Client: My target is an HTH MarR-type domain-containing protein: MSYVTPLFLDLVRVETRLYNALSTHLRTEHGVTLGQFEFLEIIDRVADCRVLDIAREVAITVGAVSKAVDRLVTAGWCVRVAHPQDRRSSVLRLTPAGESVLASSRPTLEKELAALTTPIPAADLKRLATTLATLRTALEAADRGQPG
The starting binder is an antibody Fv: VH: DVQLQESGPSLVKPSQTLSLTCSVTGDLKKSEVLSWIRKFPGNRLEYMGYVIDVENAFYNPSLKSRISITRDTSKNQYYLDLNSVTTEDTATYYCANGKLDYWGQGTLVTVSA VL: DIVLTQSPATLSVTPGNSVSLSCRASQSVFSNLHWYQQKSHESPRLLIKYAKTLESGIPSRFSGSGSGTDFTLSINSVETEDFGMYFCQQGITQLFTFGGGTKLEIK

In silico complex, binder last:
Amino acid sequence: MSYVTPLFLDLVRVETRLYNALSTHLRTEHGVTLGQFEFLEIIDRVADCRVLDIAREVAITVGAVSKAVDRLVTAGWCVRVAHPQDRRSSVLRLTPAGESVLASSRPTLEKELAALTTPIPAADLKRLATTLATLRTALEAADRGQPG
Amino acid sequence: DVQLQESGPSLVKPSQTLSLTCSVTGDLKKSEVLSWIRKFPGNRLEYMGYVIDVENAFYNPSLKSRISITRDTSKNQYYLDLNSVTTEDTATYYCANGKLDYWGQGTLVTVSA
Amino acid sequence: DIVLTQSPATLSVTPGNSVSLSCRASQSVFSNLHWYQQKSHESPRLLIKYAKTLESGIPSRFSGSGSGTDFTLSINSVETEDFGMYFCQQGITQLFTFGGGTKLEIK
Repeated sequence: MSYVTPLFLDLVRVETRLYNALSTHLRTEHGVTLGQFEFLEIIDRVADCRVLDIAREVAITVGAVSKAVDRLVTAGWCVRVAHPQDRRSSVLRLTPAGESVLASSRPTLEKELAALTTPIPAADLKRLATTLATLRTALEAADRGQPG
Repeated sequence: DVQLQESGPSLVKPSQTLSLTCSVTGDLKKSEVLSWIRKFPGNRLEYMGYVIDVENAFYNPSLKSRISITRDTSKNQYYLDLNSVTTEDTATYYCANGKLDYWGQGTLVTVSA
Repeated sequence: DIVLTQSPATLSVTPGNSVSLSCRASQSVFSNLHWYQQKSHESPRLLIKYAKTLESGIPSRFSGSGSGTDFTLSINSVETEDFGMYFCQQGITQLFTFGGGTKLEIK
């Protein structure tokens, strides 16, 4: 398995470069970072979304998620509301402005990803997507890579 | 799809509180955020604010000391209260969802002695 | 507050001709700019969302363009049913604001 270490290092470098390019483009065109987009997307998709739900999906600490959510609240994109069944916890909801920035940003993200991946044949991208999904699922099922 | 309908008085005296109700039927998920908008004579539109659930509302700063937007989830109704009205509050009042793609038919409220 | 300035205030056109309506924002709203039509005694009707996306059921003679601070609504070959008020609206901040409107009327 001598190729696995170089594979991992390339994955890290690819992720970093894609992240930087996407985040710059989203900030320029929509005033939102890629990290903010990811959190807004999870809040929109997950019913009764809590900070813990984001932390599980992104595999970062609850504290880090909570700080990032506070910045979304300050931006006017998100609010914390009392959980209907457990008033000691809170649910995250998008504001109308948060819904708008998420909806306008999604097509830009998709277009820029298509542009950045153009050098790779579509068949190879599909195989890569399948392989990455298999690895992600295995890591999640084994509960590996928990933050701190 | 969701249906929104405004109801309330068409005439209010200066210094009183204007109170309107927005009744919601149909796809209630599309009305979880409810907005109020008004149109003045002369066709100027003003966003008044929204409510998300019982405890979270946003109000236009120009109205902040006078406005309250609330909801009653058991009745699928939303309420606008505007205190201390003047003739300058004469307008057609609309409720709409958060994205402003579903609007009520509007109700004209005249403030006059 | 983000101020939206629409021009012209009134636009007279003969049916069959094409027109363009302008909306300028006091600061960048990126692509978060929407267009509404309002006819007499009706509620506003969403035409274009996010600067250029046509709302479902809206005729293809309507189109939107622009980003940042300068936006245009175009109507190719105006029909008699198109006369009325047109408003732009920004949704980038919690305080949504509307333009002052353009009245499209028969020449």
Where do they meet?

Consultant: The site centers on the target's T95 and the helix from P96 to S104. Nearby are a helix end and turn at R27 to G31, a loop at G76 and W77, and strand residues V79, V81 and R93. Binder residues always carry VH or VL here, and all others are the target's. Numbering is sequential along each chain, with no antibody scheme. The structures and binding changes are a computational model's predictions, not observations.

Client: The first step is VL Y50V. The tyrosine, in CDR-L2, lies against S100, A103 and S104. What happens?

Consultant: Predicted binding is about unchanged, so the starting design remains the running best. Valine reaches only S104, and VH I52 leaves T95. Hydrogen bonds appear from VL S31 to the E29 backbone and from the VL I92 backbone to W77, which may offset those losses.

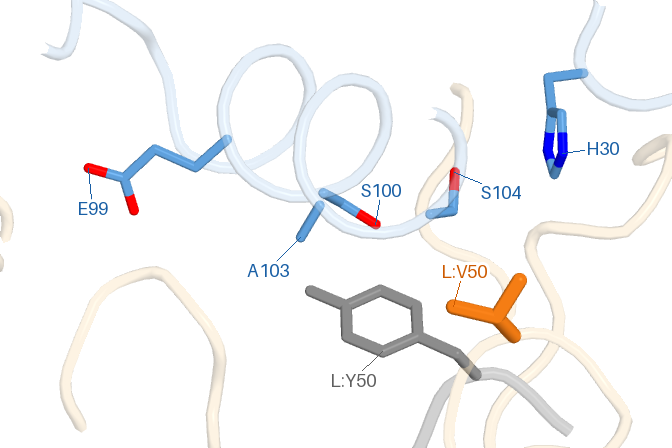
VL Y50V is shown with the old side chain gray, the new one orange, and target residues including S100, A103 and S104 blue. The close-ups each come from a single predicted structure, whose polar contacts are dashed; the text goes by what most predictions agree on, which may be fewer bonds.

Client: What about VL S31N? This CDR-L1 serine only grazes E29 and H30.

Consultant: Computed binding stays about level, and the serine is retained. Asparagine forms a hydrogen bond to H30, but that may do little more than repay the cost of shedding water.

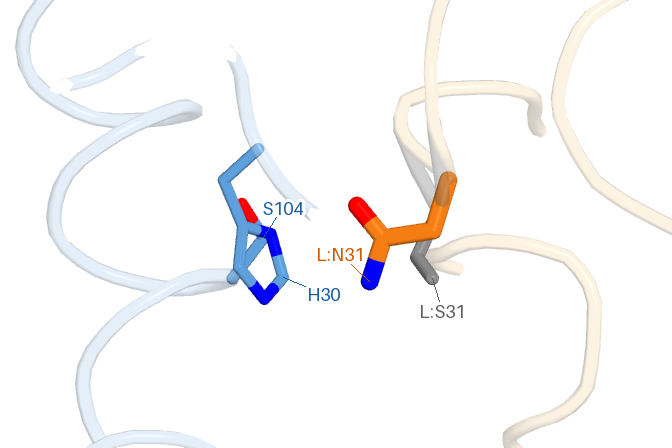
VL S31N is shown beside target H30 and S104.

Client: And VH D53F + VL F96Y? The CDR-H2 aspartate brushes V81, while the CDR-L3 phenylalanine rests on P96.

Consultant: The pair is predicted to bind far more weakly and is dropped. No reliable bound arrangement emerges, so contacts cannot explain the result. One replacement trades charge for bulk and the other adds a hydroxyl; either could be responsible.

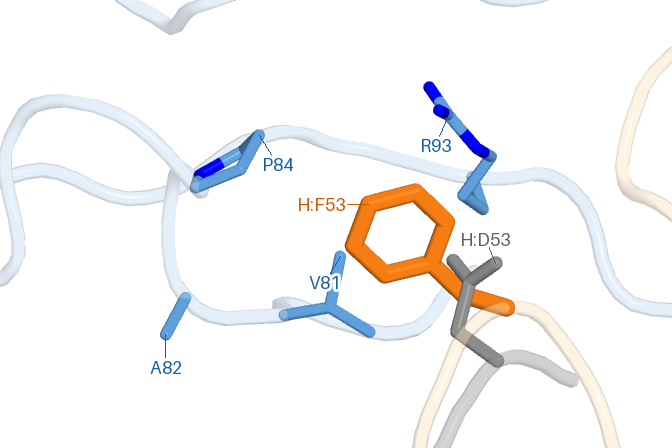
VH D53F is shown with target V81, A82, P84 and R93.

Client: How does VH D53T + VL F30M fare? The aspartate is the same one near V81, and the CDR-L1 phenylalanine covers T28, E29, H30 and G31.

Consultant: Computed binding goes down sharply, and neither is kept. Again the binder cannot be placed with confidence. Flexible methionine may cover that helix end less well than a flat ring, but this step cannot separate the replacements.

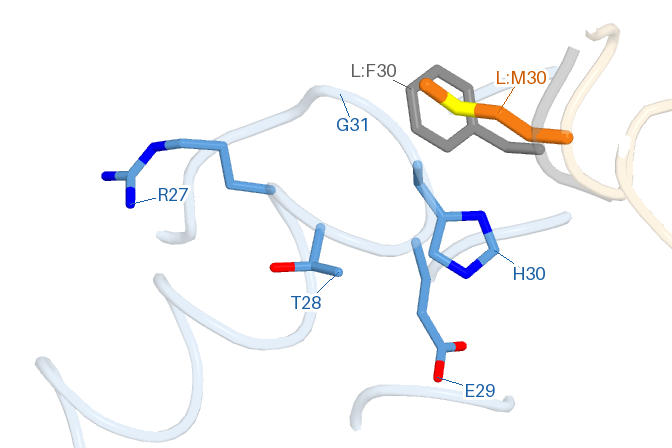
VL F30M is shown against target R27 through G31.

Client: Next is VH V33I + VH A57P. The CDR-H1 valine touches P96, and the CDR-H2 alanine has no lasting contact with the target.

Consultant: This pair outperforms the start in silico and becomes the running best. Isoleucine spans T95 as well as P96, while proline stays off the target. The extra carbon may fill a gap, and proline may stiffen the loop, but neither can be credited alone.

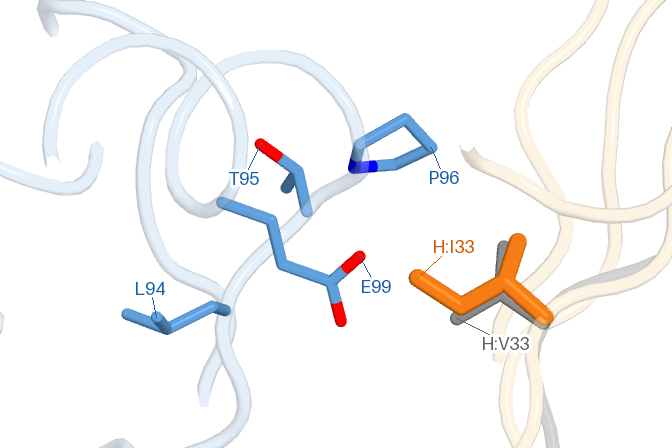
VH V33I is shown near target L94, T95, P96 and E99.

Client: In that design, VL F96 sits against both P96 and A97. What does VL F96I do?

Consultant: Predicted binding is essentially unchanged, so phenylalanine stays. Isoleucine makes no persistent target contact, and a salt bridge between VH E55 and R87 disappears. The contacts do not explain why these losses cost so little.

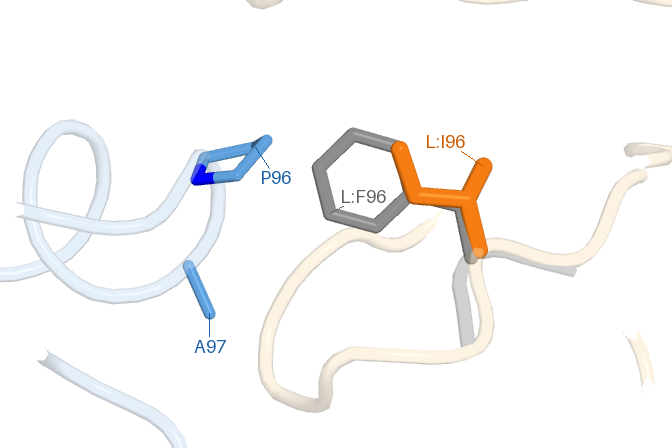
VL F96I is shown with target P96 and A97.

Client: What about VL S31H? In the running best, the serine hydrogen-bonds to H30.

Consultant: Computed binding holds roughly steady, and the replacement is not adopted. Histidine leans on E29 and H30 in place of the hydrogen bond. Together with the asparagine result, this suggests that the position accepts several polar side chains.

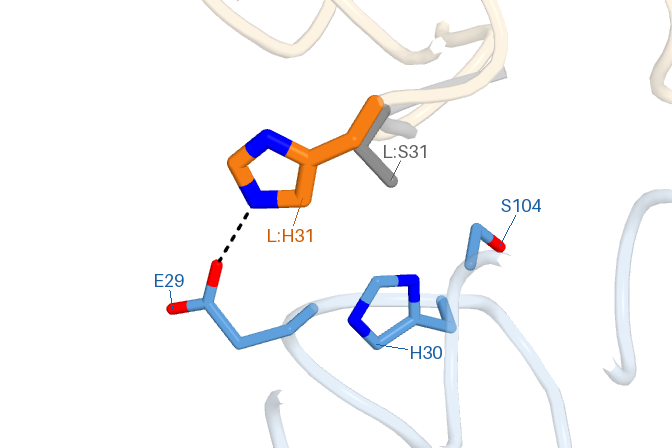
VL S31H is shown beside target E29, H30 and S104.

Client: And VL F30L on its own? The ring currently lies over E29, H30 and G31.

Consultant: It is predicted to impair binding severely, so the ring is retained. The modelled complex is too uncertain to assign contacts. Since leucine is also hydrophobic, the likely inference is that phenylalanine's size or flat shape matters here.

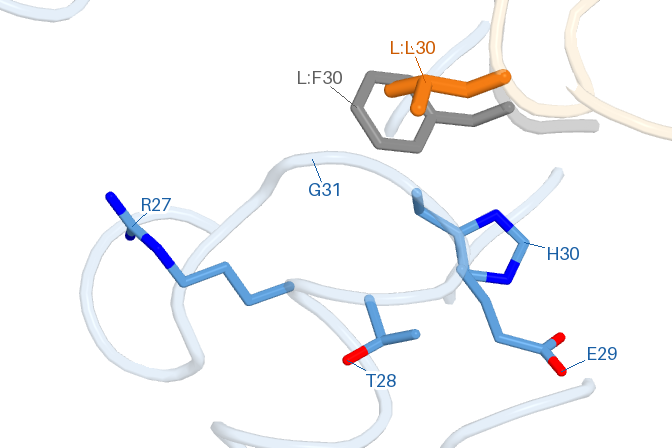
VL F30L is shown with target R27 through G31.

Client: Then comes VL F96L, again replacing the ring that meets P96 and A97.

Consultant: Predicted binding is reduced, and the running best stands. Leucine has no steady hold on the target, so lost packing is a plausible cause. However, isoleucine loses that packing without a similar penalty, and the contacts leave the difference unexplained.

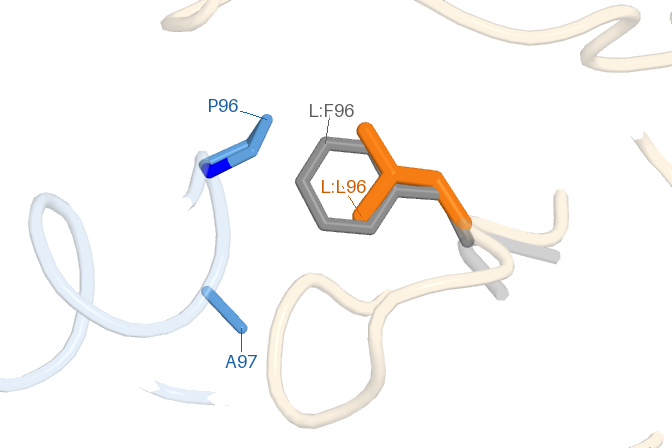
VL F96L is shown next to target P96 and A97.

Client: What of VH E55Q + VH N56G, in CDR-H2? The glutamate forms a salt bridge with R87, and the asparagine rests on V81.

Consultant: Computed binding goes down, so both are set aside. Glutamine touches V81 and hydrogen-bonds to the A82 backbone, but the R87 bridge is gone and glycine makes no stable contact. VH I52 also leaves T95, and VH D53 loses its salt bridge with R93. Removing a charge while adding flexibility may unsettle the loop, though each replacement's share is unknown.

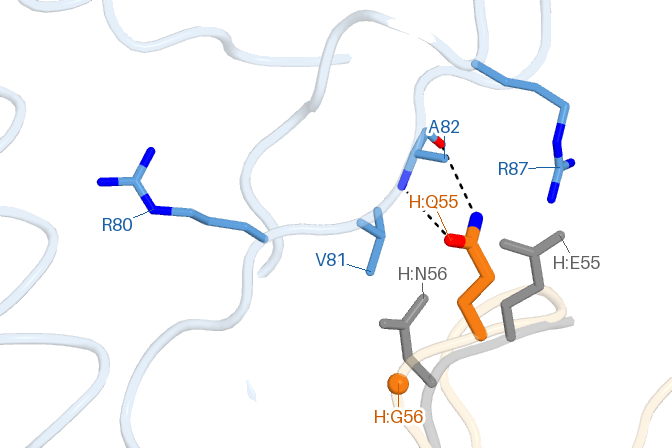
VH E55Q + VH N56G is shown with target R80, V81, A82 and R87.

Client: How about VL Q94L? This CDR-L3 glutamine lies against G76.

Consultant: The variant is predicted to bind more weakly and is not carried forward. Leucine keeps G76 and reaches T95, while VH I52 loses T95. The new contact may merely displace an existing one, and a polar side chain may better suit the backbone around G76.

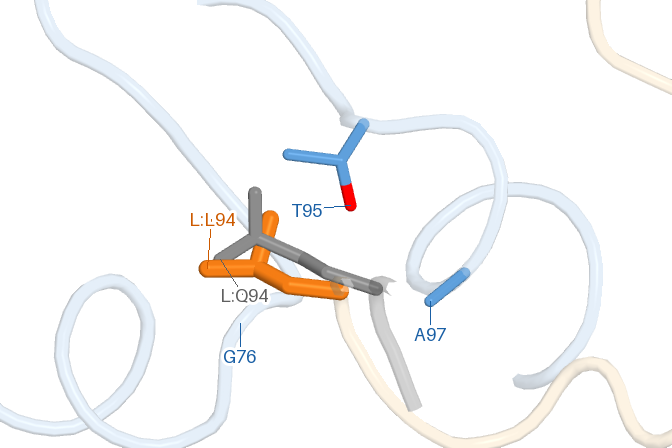
VL Q94L is shown near target G76, T95 and A97.

Client: Next is VH Y50A + VH G98T. The CDR-H2 tyrosine covers T95 and P96, and the CDR-H3 glycine just skims P96.

Consultant: The pair underperforms in silico and is dropped. Alanine hardly reaches P96, while threonine meets P96 and E99. VH I52 gains P96, but VL Y50 loses S100. Removing the ring may leave a hollow, or threonine may crowd the helix; this step cannot tell which.

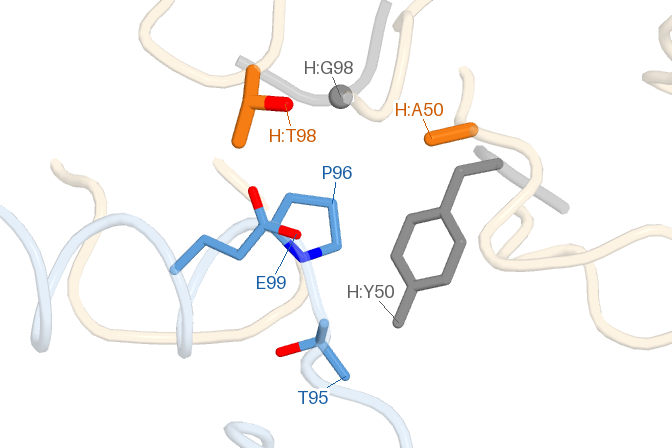
VH Y50A + VH G98T is shown around target T95, P96 and E99.

Client: What does VL F30K do, in place of the ring over E29, H30 and G31?

Consultant: Predicted binding is greatly reduced, and phenylalanine stays. There is no trustworthy placement of the binder, and so no evidence that lysine pairs with E29. As with leucine and the pair containing methionine, the result suggests that this helix end favors an aromatic face.

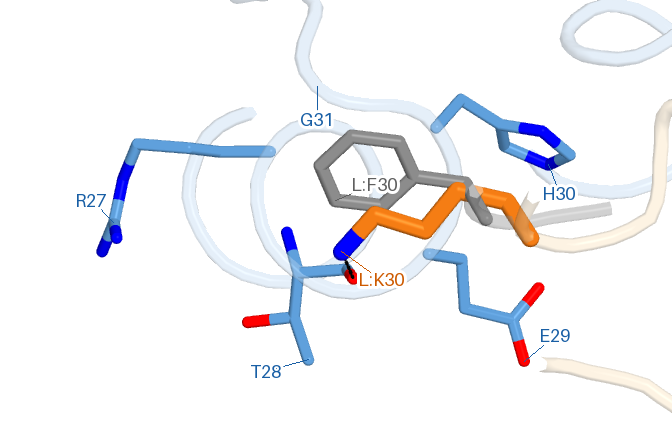
VL F30K is shown beside target R27 through G31.

Client: And VL G91S? This CDR-L3 glycine makes only glancing contact with A97 and S100.

Consultant: Computed binding goes up by a large margin, making this the running best. Serine hydrogen-bonds to S100, and VL N32 gains a hydrogen bond to S104. A small hydroxyl side chain probably fits the available space and helps align VL with the serines on this face of the target helix.

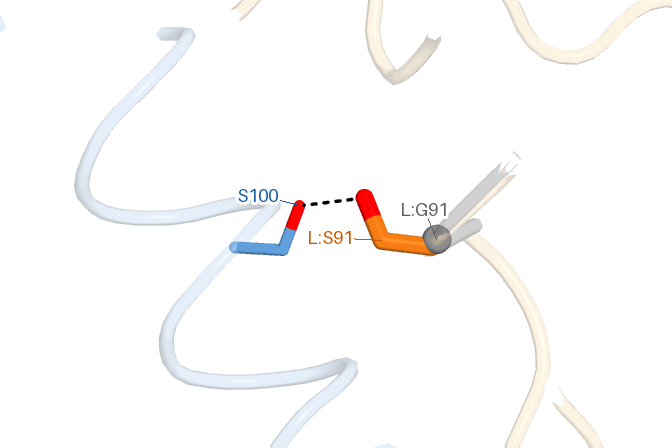
VL G91S is shown with target S100.

Client: From there, what about VH S31A + VL F96Y? The CDR-H1 serine has no regular target contact, and the phenylalanine still meets P96 and A97.

Consultant: This design is predicted to bind much more weakly, so neither is kept. Alanine remains off the target. Tyrosine touches P96 and hydrogen-bonds to its backbone, but the A97 contact goes, as does the bridge from VH D53 to R93. Accommodating the hydroxyl may shift the interface. Both pairs containing VL F96Y fare very poorly, which casts suspicion on it without isolating it.

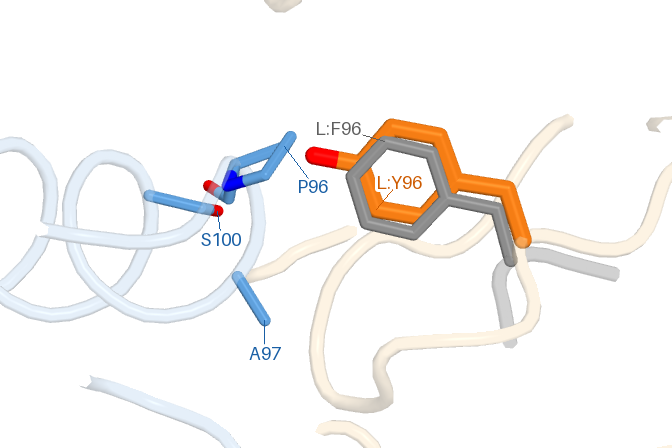
VL F96Y is shown near target P96, A97 and S100.

Client: What happens with VH G98F alone, at the glycine that skims P96?

Consultant: It underperforms heavily in silico, and glycine is retained. Phenylalanine presses on P96 and E99, and VH D53 picks up V81 but loses its bridge with R93. VH Y50 and VH I52 both come away from T95. Bulk here probably wedges VH out of position, which would also fit the earlier pair containing threonine.

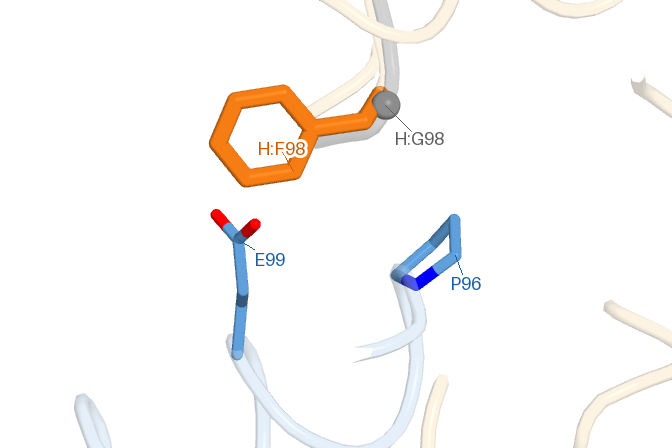
VH G98F is shown against target P96 and E99.

Client: And VL I92R? This CDR-L3 isoleucine hydrogen-bonds to W77 through its own backbone.

Consultant: The replacement is predicted to improve binding and joins the running best. Arginine preserves the backbone bond, lies against W77 and hydrogen-bonds to the backbone of H30 and G31. VL N32 gains a bond to the S100 backbone, although VH I52 loses T95. The long side chain probably suits this spot because it can run along the tryptophan and offer its charged tip to carbonyls at the helix end.

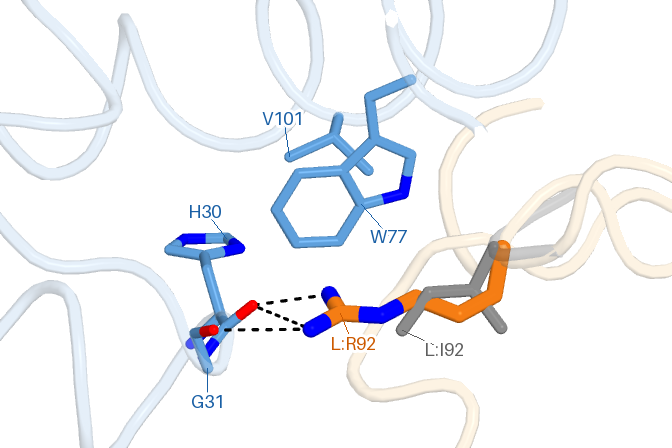
VL I92R is shown with target H30, G31, W77 and V101.

Client: Which design is best overall?

Consultant: The one carrying VH V33I + VH A57P + VL G91S + VL I92R. It is predicted to bind far more tightly than the start, and its interface is modelled with confidence.
Its sequence is: VH: DVQLQESGPSLVKPSQTLSLTCSVTGDLKKSEILSWIRKFPGNRLEYMGYVIDVENPFYNPSLKSRISITRDTSKNQYYLDLNSVTTEDTATYYCANGKLDYWGQGTLVTVSA VL: DIVLTQSPATLSVTPGNSVSLSCRASQSVFSNLHWYQQKSHESPRLLIKYAKTLESGIPSRFSGSGSGTDFTLSINSVETEDFGMYFCQQSRTQLFTFGGGTKLEIK

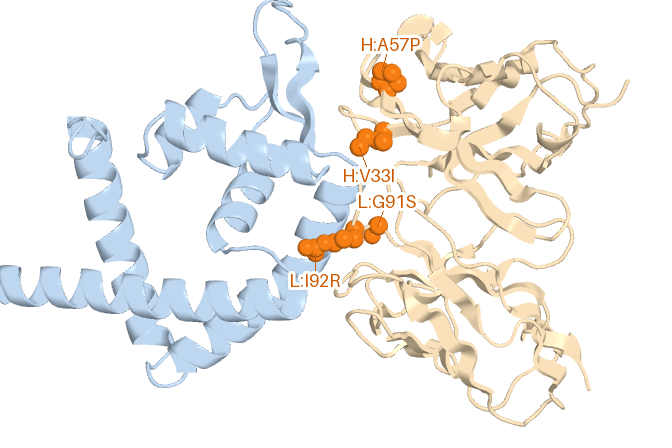
The whole final complex is shown with the target pale blue, the binder pale orange, and side chains that differ from the start as orange spheres.

Client: So what does this target want from a binder?

Consultant: The predictions favor a snug hydrophobic surround for T95, P96 and A97, supplied by VH I33, VH Y50 and VL F96, with VH G98 left small. Along S100 and S104, they favor small hydrogen-bonding partners, VL S91 and VL N32. At E29 to G31, they favor the ring of VL F30 and the long hydrogen-bond donor VL R92, which also rests on W77. The preferred design keeps acidic VH D53 and VH E55 opposite R93 and R87, though their replacements come only in pairs. VL S31 and VL Y50 tolerate the alternatives tried.

The predictions argue against removing the VL F30 ring, adding bulk at VH G98, placing leucine at VL Q94 or VL F96, and probably tyrosine at VL F96. A new contact is not enough by itself: the favored replacements extend the interface while leaving most of its packing and its salt bridges in place.